# Antibody substitutions against a PaaI family thioesterase

The target was a PaaI family thioesterase from Comamonadaceae: MRLIGAAQVPAPEGRVWVRLPELREELLNQLPAAHGGVIMALLDSVMSRAAGELPGAPSRTAVTVEMSSRFHRPGRGALLAEGWVVHATRSLCSCAAQLLDAEGRVVATGSGTFKYWLAPTTWQHHEKMPAKK

The starting antibody Fv, with its heavy (H:) and light (L:) chains each numbered sequentially, was: VH: DVQLQESGPSLVKPSQTLSLTCSVTGDSITMYYLSWIRKFPGNRLEYMGYVNYRGKAFYNPSLKSRISITRDTSKNQYYLDLNSVTTEDTATYYCANFSLDYWGQGTLVTVSA VL: DIVLTQSPATLSVTPGNSVSLSCRASQSISNYLHWYQQKSHESPRLLIKYASTLQSGIPSRFRGRGRGTRFRLSINSVETEDFGMYFCQQSYSSRFTFGGGTKLEIK

In silico complex, binder last:
Amino acid sequence: MRLIGAAQVPAPEGRVWVRLPELREELLNQLPAAHGGVIMALLDSVMSRAAGELPGAPSRTAVTVEMSSRFHRPGRGALLAEGWVVHATRSLCSCAAQLLDAEGRVVATGSGTFKYWLAPTTWQHHEKMPAKK
Amino acid sequence: DVQLQESGPSLVKPSQTLSLTCSVTGDSITMYYLSWIRKFPGNRLEYMGYVNYRGKAFYNPSLKSRISITRDTSKNQYYLDLNSVTTEDTATYYCANFSLDYWGQGTLVTVSA
Amino acid sequence: DIVLTQSPATLSVTPGNSVSLSCRASQSISNYLHWYQQKSHESPRLLIKYASTLQSGIPSRFRGRGRGTRFRLSINSVETEDFGMYFCQQSYSSRFTFGGGTKLEIK
């Protein structure tokens, strides 16, 4: 997120916010507007962080298994991504996200499944046993 | 252009519920966030909370369980309910978009016996 | 909550002179600081977004600057239409807060 100039900011309880205050030229498509890849990176980031920040989460790190995105309008100006947990199990977390433009209109929405990453030292010992389903 | 207009009673008795409507014209509210703000006598502004495009609301903790922000997308309207009001809730109430770029005209609500 | 402290509370100025209004945040808010003007019996009017971005239809005599905790709104050559209340507002945190305001009045 730092490469594109995005940063997490304080959000309401149960939400994660990431802001992109400036759409530099390198982040634009032909319209111009925010590149679809930039939008997907913002959506992915807030969902992954929401999974890791969930109270009782087994790890603060969650990796993307899959995500879907829907683009509703061109993203222009400063952007705000918001992510939250829809449902969680011991190993997986279902999340949703949306991206707002500078006027508070929804640019894109997203959903995804995330897998919690366990600490390497405990992971090495557990991986010597056969995995079940 | 999007326009916002607040409506509701101008006088409410203490302990009653203050209920206001924000009517939106010029666009559908299905993909918008909306905020409520109030301005007290003496020029102090307080952000009350917002409702997101899915209808989930987030409130200023100072208002806690007294406040409800809702919407009806079929009527293109937002609603503010503030329960158990006191004279300290006398203020001009505004609706605005999430980023506070556009504000409604405002409606003065006086809480008095 | 992020407290925004505006100073001075009242600023008296003769039209044609320039003024500067201060807003200080209790913690860094990057550039998520916005300026509003409110005249009697009107709704707040957005002047400046993100510390320095002048909004469409706002005269160029208004200028914002600052980052972090210290912000200023300047009005070059104040006109009679500029008198009224000025508020800063932060959107860094989802719990948006406003400054206490500066009243700009004729000297």
């Amino acid at each position: 997120m730092r490469l594109i100039g995005a940063a997490q900011v304080p959000a309401p309880e149960g939400r994660v916010w990431v802001r992109l205050p400036e759409l530099r030229e390198e982040l634009l498509n032909q319209l111009p507007a925010a590149h679809g890849g930039v939008i997907m990176a913002l959506l992915d980031s807030v969902m992954s962080r929401a999974a890791g920040e969930l109270p009782g989460a087994p790890s603060r790190t969650a990796v993307t298994v899959e995500m879907s995105s829907r683009f509703h309008r061109p993203g222009r100006g400063a952007l705000l991504a918001e992510g939250w947990v829809v449902h969680a199990t011991r190993s997986l977390c279902s999340c949703a996200a949306q991206l707002l433009d500078a006027e508070g209109r929804v640019v894109a929405t997203g959903s995804g499944t995330f897998k919690y990453w366990l600490a390497p030292t405990t992971w090495q010992h557990h991986e010597k046993m056969p995995a079940k389903k | 252009d999007v326009q916002l207009q607040e409506s509701g009673p101008s006088l409410v008795k203490p302990s009653q519920t203050l209920s206001l409507t924000c009517s939106v014209t010029g666009d559908s509210i299905t993909m918008y966030y909306l905020s409520w703000i109030r301005k007290f006598p003496g020029n102090r502004l307080e952000y009350m909370g917002y409702v997101n495009y899915r209808g989930k609301a987030f409130y200023n903790p100072s208002l806690k369980s007294r406040i409800s922000i809702t919407r009806d997308t079929s009527k293109n309207q937002y609603y503010l309910d503030l329960n158990s009001v006191t004279t300290e809730d006398t203020a001009t109430y505004y609706c605005a978009n999430f980023s506070l770029d556009y504000w409604g005209q405002g409606t003065l609500v006086t809480v008095s016996a | 909550d992020i407290v925004l402290t505006q100073s001075p509370a009242t600023l008296s100025v003769t039209p044609g002179n320039s003024v500067s209004l201060s807003c200080r945040a209790s913690q860094s808010i990057s550039n998520y600081l916005h300026w509003y003007q409110q005249k009697s019996h009107e709704s707040p009017r957005l002047l400046i977004k993100y510390a320095s971005t002048l909004q469409s239809g706002i005269p160029s005599r208004f200028r914002g600057r600052g980052r972090g905790t210290r912000f200023r709104l300047s009005i070059n050559s104040v006109e009679t239409e500029d008198f009224g209340m000025y508020f800063c507002q932060q959107s860094y945190s989802s719990r948006f807060t406003f400054g206490g305001g500066t009243k700009l009045e004729i000297k």

All structures and binding outcomes here were predicted by computation, and none was measured.

## H:F98→Y

H:F98→Y made the antibody bind far worse in the prediction. In CDR-H3, the phenylalanine had rested against the target's W17, L80 and L100, a hydrophobic patch on its strands. With tyrosine, the complex could not be modelled reliably, so there were no new contacts to compare. A plausible inference is that the patch had neither room nor a hydrogen-bonding partner for the added hydroxyl. The starting sequence remained the working design.

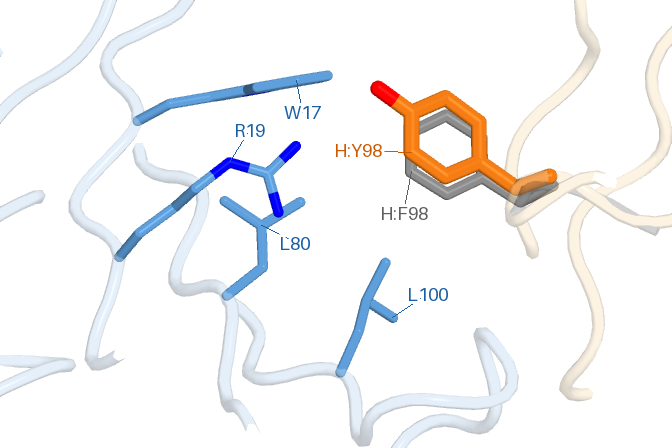
H:F98→Y is overlaid on the earlier design's pose near W17, R19, L80 and L100, with the old side chain gray, the new one orange and target residues blue. Only one of the repeated predictions is pictured each time, with dashes for its possible hydrogen bonds; the discussion ignores those that don't recur across predictions.

## H:D101→S / L:S91→D

With H:D101→S / L:S91→D, the modelled complex seemed more tightly bound. L:S91, in CDR-L3, had hydrogen-bonded through its backbone to the target's R19. Aspartate kept that bond and added a salt bridge to the arginine, while L:F96 gained contact with the target's W17. In CDR-H3, H:D101 had only grazed the target's A102 and E103, and serine made no lasting contact.

Pairing a charge with R19 may have helped, as may removing an acid near E103, but neither substitution was tested alone. Both entered the working design.

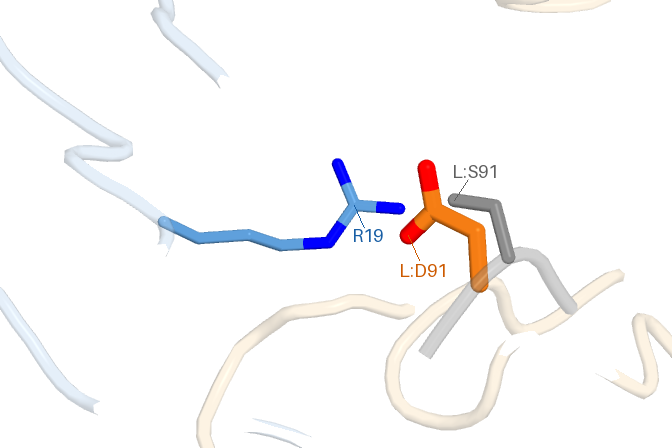
L:S91→D is shown with the target's R19.

## H:Y53→S

The predicted effect of H:Y53→S was enhanced binding. The CDR-H2 tyrosine had lain against the target's Q98, V106 and T109. Serine gave up that packing and hydrogen-bonded to Q98, and H:Y33 also stopped packing against Q98. A small polar group apparently suited this spot better than a bulky ring, a reminder that covering more surface does not always help. The substitution was carried forward.

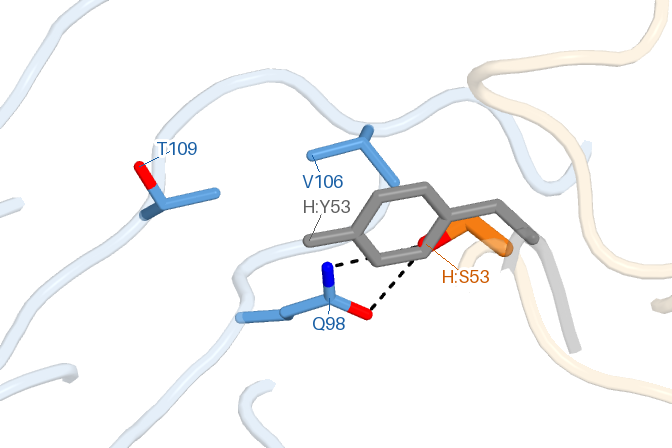
H:Y53→S is shown with the target's Q98, V106 and T109.

## H:T30→E / H:R54→N / L:Y32→F

H:T30→E / H:R54→N / L:Y32→F left predicted binding about the same. Neither residue at H:30, in CDR-H1, engaged the target steadily. In CDR-H2, H:R54 had leaned on the target's W84 and Q98, which the shorter asparagine scarcely reached. In CDR-L1, phenylalanine preserved the tyrosine's contacts with the target's R19 and P21, suggesting that the ring sufficed without its hydroxyl. H:S99 gained contact with the target's E103. The working design did not change.

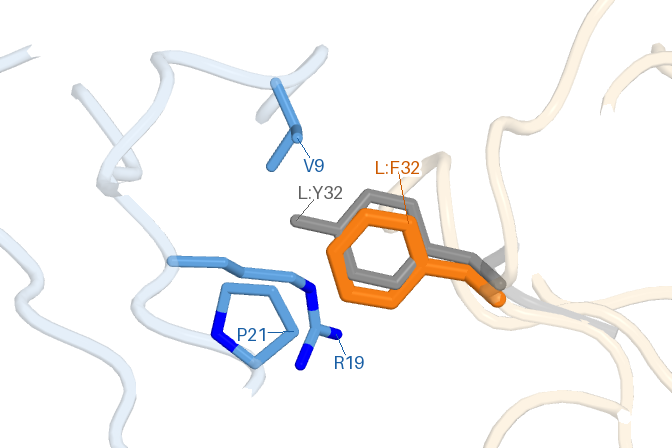
L:Y32→F is shown with the target's V9, R19 and P21.

## H:Y33→F / H:F98→T

With H:Y33→F / H:F98→T, the complex was predicted to be far more loosely bound, and no dependable binding arrangement emerged. H:Y33, in CDR-H1, had hydrogen-bonded to the target's E82 and Q98, touched L100 and made a backbone hydrogen bond with G104. Phenylalanine lacks the hydroxyl needed for the side-chain bonds. Threonine at H:98, being small and polar, would be a poor cover for the target's W17, L80 and L100.

Either loss could have been responsible, although both replacements of H:F98 had now accompanied a steep predicted decline. The mutant was discarded.

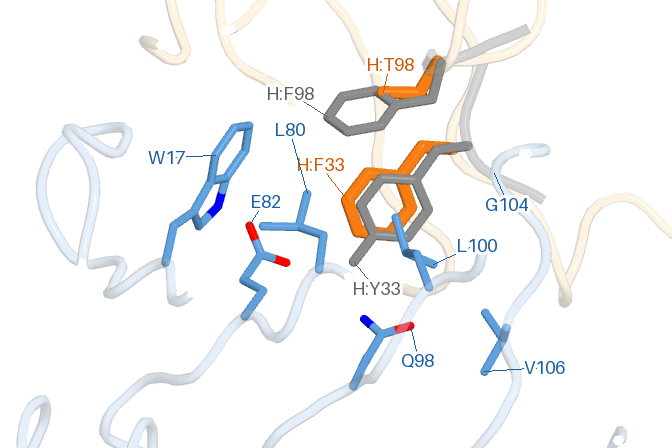
H:Y33→F / H:F98→T is shown with target residues including W17, L80, E82, Q98 and L100.

## H:T30→E / H:A57→G / L:Y32→F

The prediction for H:T30→E / H:A57→G / L:Y32→F was essentially no change in binding. H:30 and the CDR-H2 position H:57 had no persistent target contact before or after, and L:F32 again met the target's R19 and P21 as tyrosine had. The unchanged contacts fitted the outcome, and the working design stood.

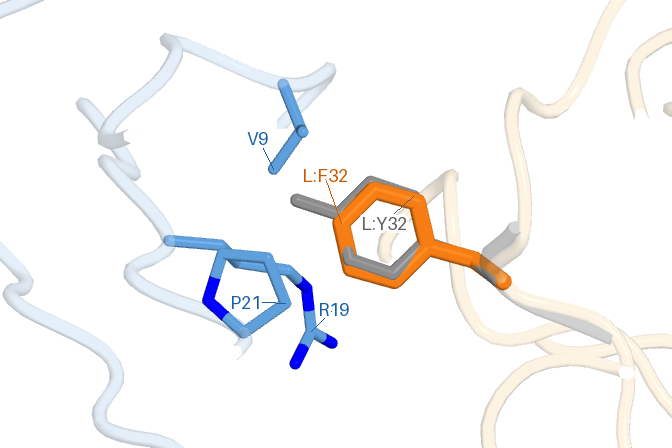
L:Y32→F in this mutant is shown beside the target's V9, R19 and P21.

## H:L34→F / H:R54→N / L:Y32→F

H:L34→F / H:R54→N / L:Y32→F made the antibody a better predicted binder. H:N54 again surrendered most of the arginine's contact with the target's W84 and Q98. This time L:F32 reached the target's V9 as well as R19 and P21, H:K56 settled against R15, and L:D91 added packing against R19.

H:34, in CDR-H1, made no steady target contact as either leucine or phenylalanine. The larger residue may have adjusted the loops from within the antibody. However, the earlier mutant with the other two substitutions had also carried H:T30→E, so the effect of H:L34→F was not isolated. All three joined the working design.

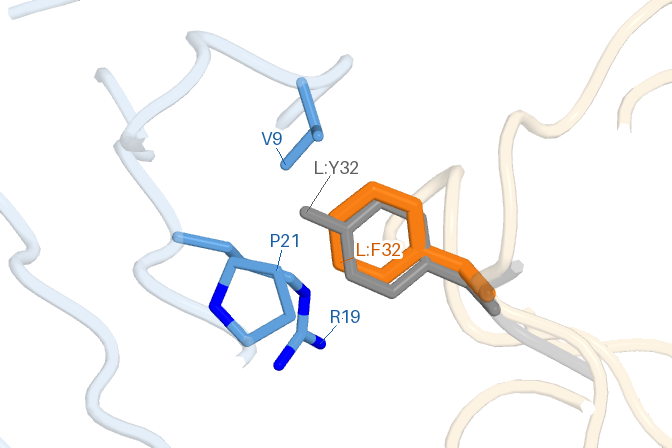
L:Y32→F is shown among the target's V9, R19 and P21.

## H:D27→E / H:Y33→R / H:N97→R

With H:D27→E / H:Y33→R / H:N97→R, the computed complex seemed more loosely bound. In CDR-H1, H:27 lost a marginal contact with the target's R73. H:R33 formed a salt bridge with E82 and still engaged Q98 and L100, but lacked the tyrosine's backbone bond to G104. In CDR-H3, H:R97 exchanged a hydrogen bond to the backbone of E103 for a salt bridge with that residue. H:S99 and H:S101 also gained contacts with E103.

Meanwhile, H:Y50 lost both its contact with W17 and its hydrogen bond to E82, and H:K56 left R15. The new charge pairs may not have repaid this disruption, since burying charged groups costs them their water. None of the substitutions was kept.

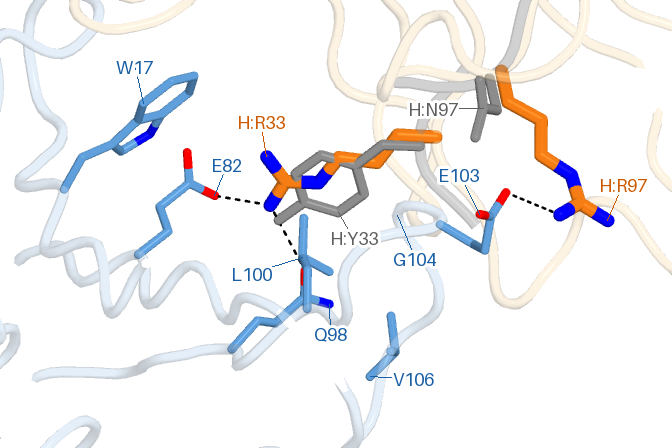
H:Y33→R / H:N97→R is shown with target residues including E82, Q98, L100, E103 and G104.

## L:Y50→I

L:Y50→I had little effect on predicted binding. The CDR-L2 tyrosine had touched the target's P21 and A78, whereas isoleucine made no consistent contact. L:F32 lost V9 and L:D91 lost its packing against R19, while H:S99 gained E103. These contacts apparently contributed little on balance. The working design kept tyrosine.

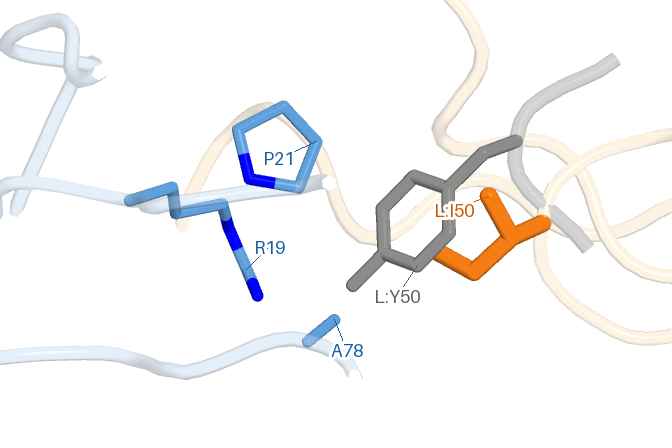
L:Y50→I is shown with the target's R19, P21 and A78.

## H:F34→L / L:D91→S / L:F96→Y

H:F34→L / L:D91→S / L:F96→Y made the antibody bind worse in the model. The first two substitutions restored starting residues. H:34 still had no stable target contact, and L:S91 retained the backbone bond to the target's R19 but lost the salt bridge and packing. In CDR-L3, L:96 traded contact with W17 for a hydrogen bond to R19, and L:S93 lost P10.

A neutral hydrogen bond may have been a poor replacement for a charge pair and an aromatic contact, though the reversal at H:34 could also have mattered. The mutant was set aside.

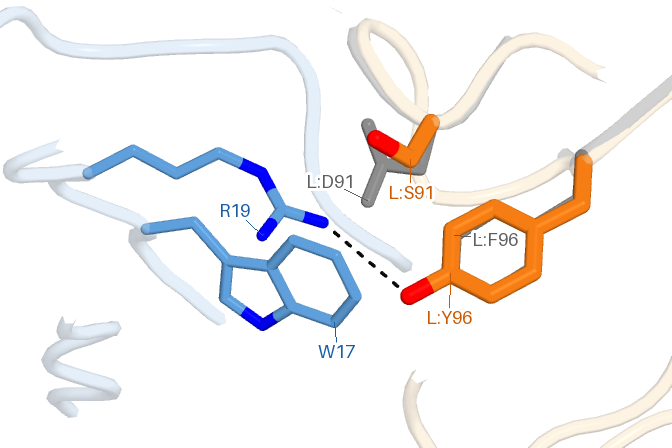
L:D91→S / L:F96→Y is shown with the target's W17 and R19.

## L:Y50→F

With L:Y50→F, the predicted complex seemed about as tightly bound as before. Phenylalanine maintained the contacts with the target's P21 and A78, and H:Y102 gained a hydrogen bond to E103. Together with the isoleucine result, this suggested that neither the hydroxyl nor the ring was essential here. The working design was unchanged.

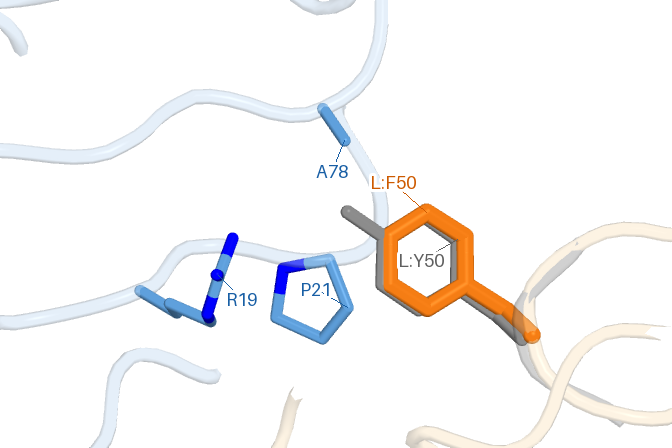
L:Y50→F is shown with the target's R19, P21 and A78.

## H:F58→M

The modelled effect of H:F58→M was reduced binding. This CDR-H2 residue lay against the target's P12 and R15 both before and after. Elsewhere, H:K56 lost R15, L:F32 lost V9 and L:Y50 lost P21, although H:N54 gained a hydrogen bond to Q98 and H:S99 touched E103. A flat, rigid ring probably supported the proline and arginine better than flexible methionine did. Phenylalanine was retained.

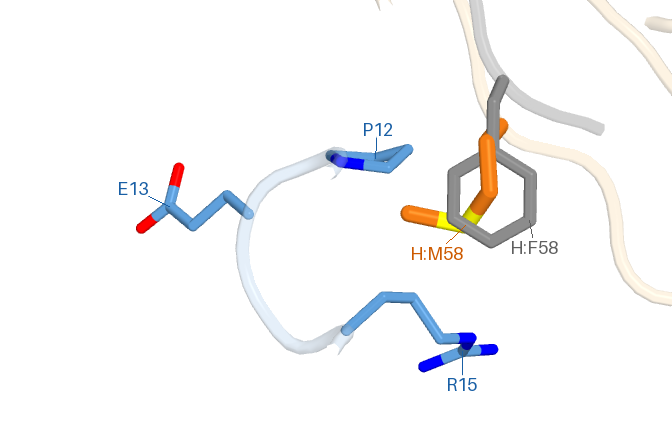
H:F58→M is shown with the target's P12, E13 and R15.

## L:S94→V

L:S94→V made predicted binding far worse. Like serine, valine at this CDR-L3 position formed a backbone hydrogen bond with the target's P10 and touched A11, P12 and W17. The only contact lost was between H:K56 and the target's R15, so the contacts did not explain the size of the decline. A branched, nonpolar side chain may have fitted poorly so close to the target's loop. Serine stayed.

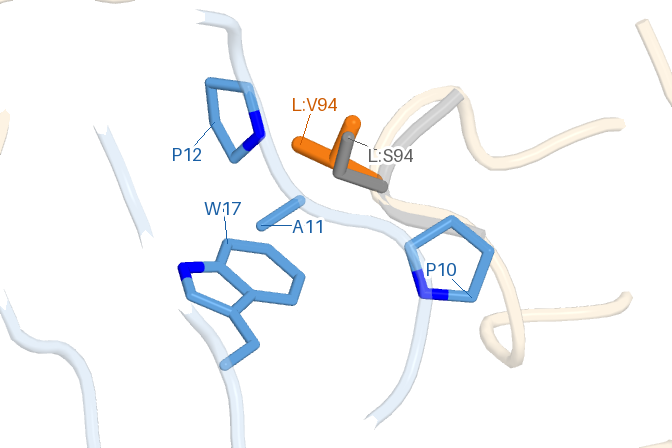
L:S94→V is shown with the target's P10, A11, P12 and W17.

## H:Y32→I

With H:Y32→I, the computed complex seemed about as tightly bound. Both residues at this CDR-H1 position lay against the target's R105, suggesting that an aliphatic surface could stand in for the ring. H:D27 gained a salt bridge with R105, while H:K56 lost R15 and L:D91 lost its packing against R19. The substitution was not adopted.

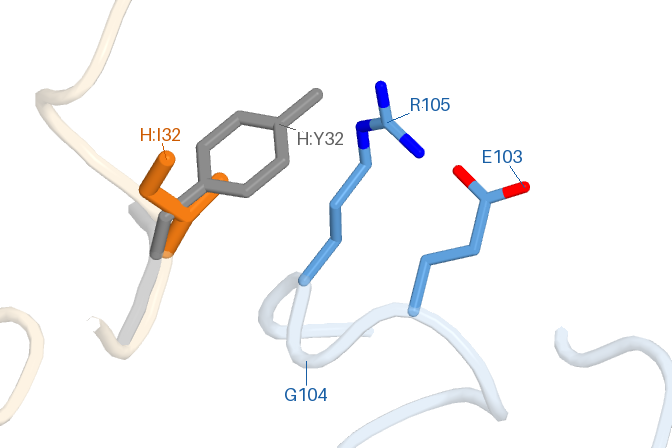
H:Y32→I is shown with the target's E103, G104 and R105.

## The final design

The best design overall carried H:L34→F / H:Y53→S / H:R54→N / H:D101→S / L:Y32→F / L:S91→D. It had a confidently modelled interface and was predicted to bind far better than the starting antibody.

Its sequence was: VH: DVQLQESGPSLVKPSQTLSLTCSVTGDSITMYYFSWIRKFPGNRLEYMGYVNSNGKAFYNPSLKSRISITRDTSKNQYYLDLNSVTTEDTATYYCANFSLSYWGQGTLVTVSA VL: DIVLTQSPATLSVTPGNSVSLSCRASQSISNFLHWYQQKSHESPRLLIKYASTLQSGIPSRFRGRGRGTRFRLSINSVETEDFGMYFCQQDYSSRFTFGGGTKLEIK

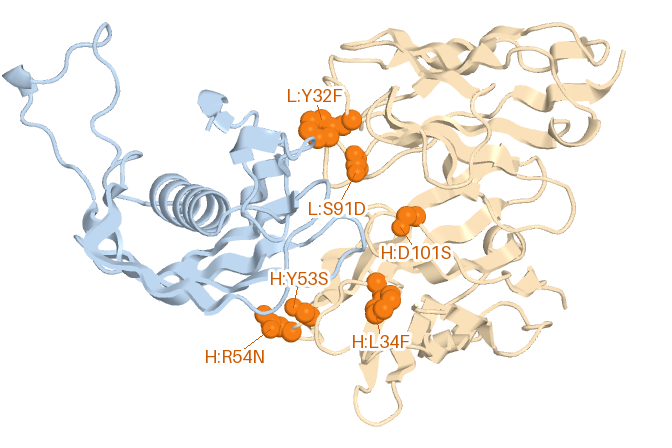
The whole final complex is shown with the target pale blue, the binder pale orange and the side chains that differ from the start as orange spheres.

## What the predictions favored for this target

The predictions favored phenylalanine at H:98 over the hydrophobic W17, L80 and L100, with tyrosine at H:33 hydrogen-bonding to E82 and Q98. The target's loop from P10 to R15 was best met by a small serine at L:94 and an aromatic ring at H:58. Serine was preferred to tyrosine at H:53, beside Q98. Aspartate at L:91 paired with R19, phenylalanine at L:96 against W17, and phenylalanine at H:34 also belonged to the best design, although these were tested only in combinations.

L:50 and H:32 tolerated the hydrophobic replacements tried, and L:32 appeared not to need its hydroxyl. The predictions argued against polar groups at H:98, valine at L:94 and methionine at H:58. They also cautioned against introducing arginines to pair with E82 and E103 at the expense of the surrounding hydrogen bonds and packing.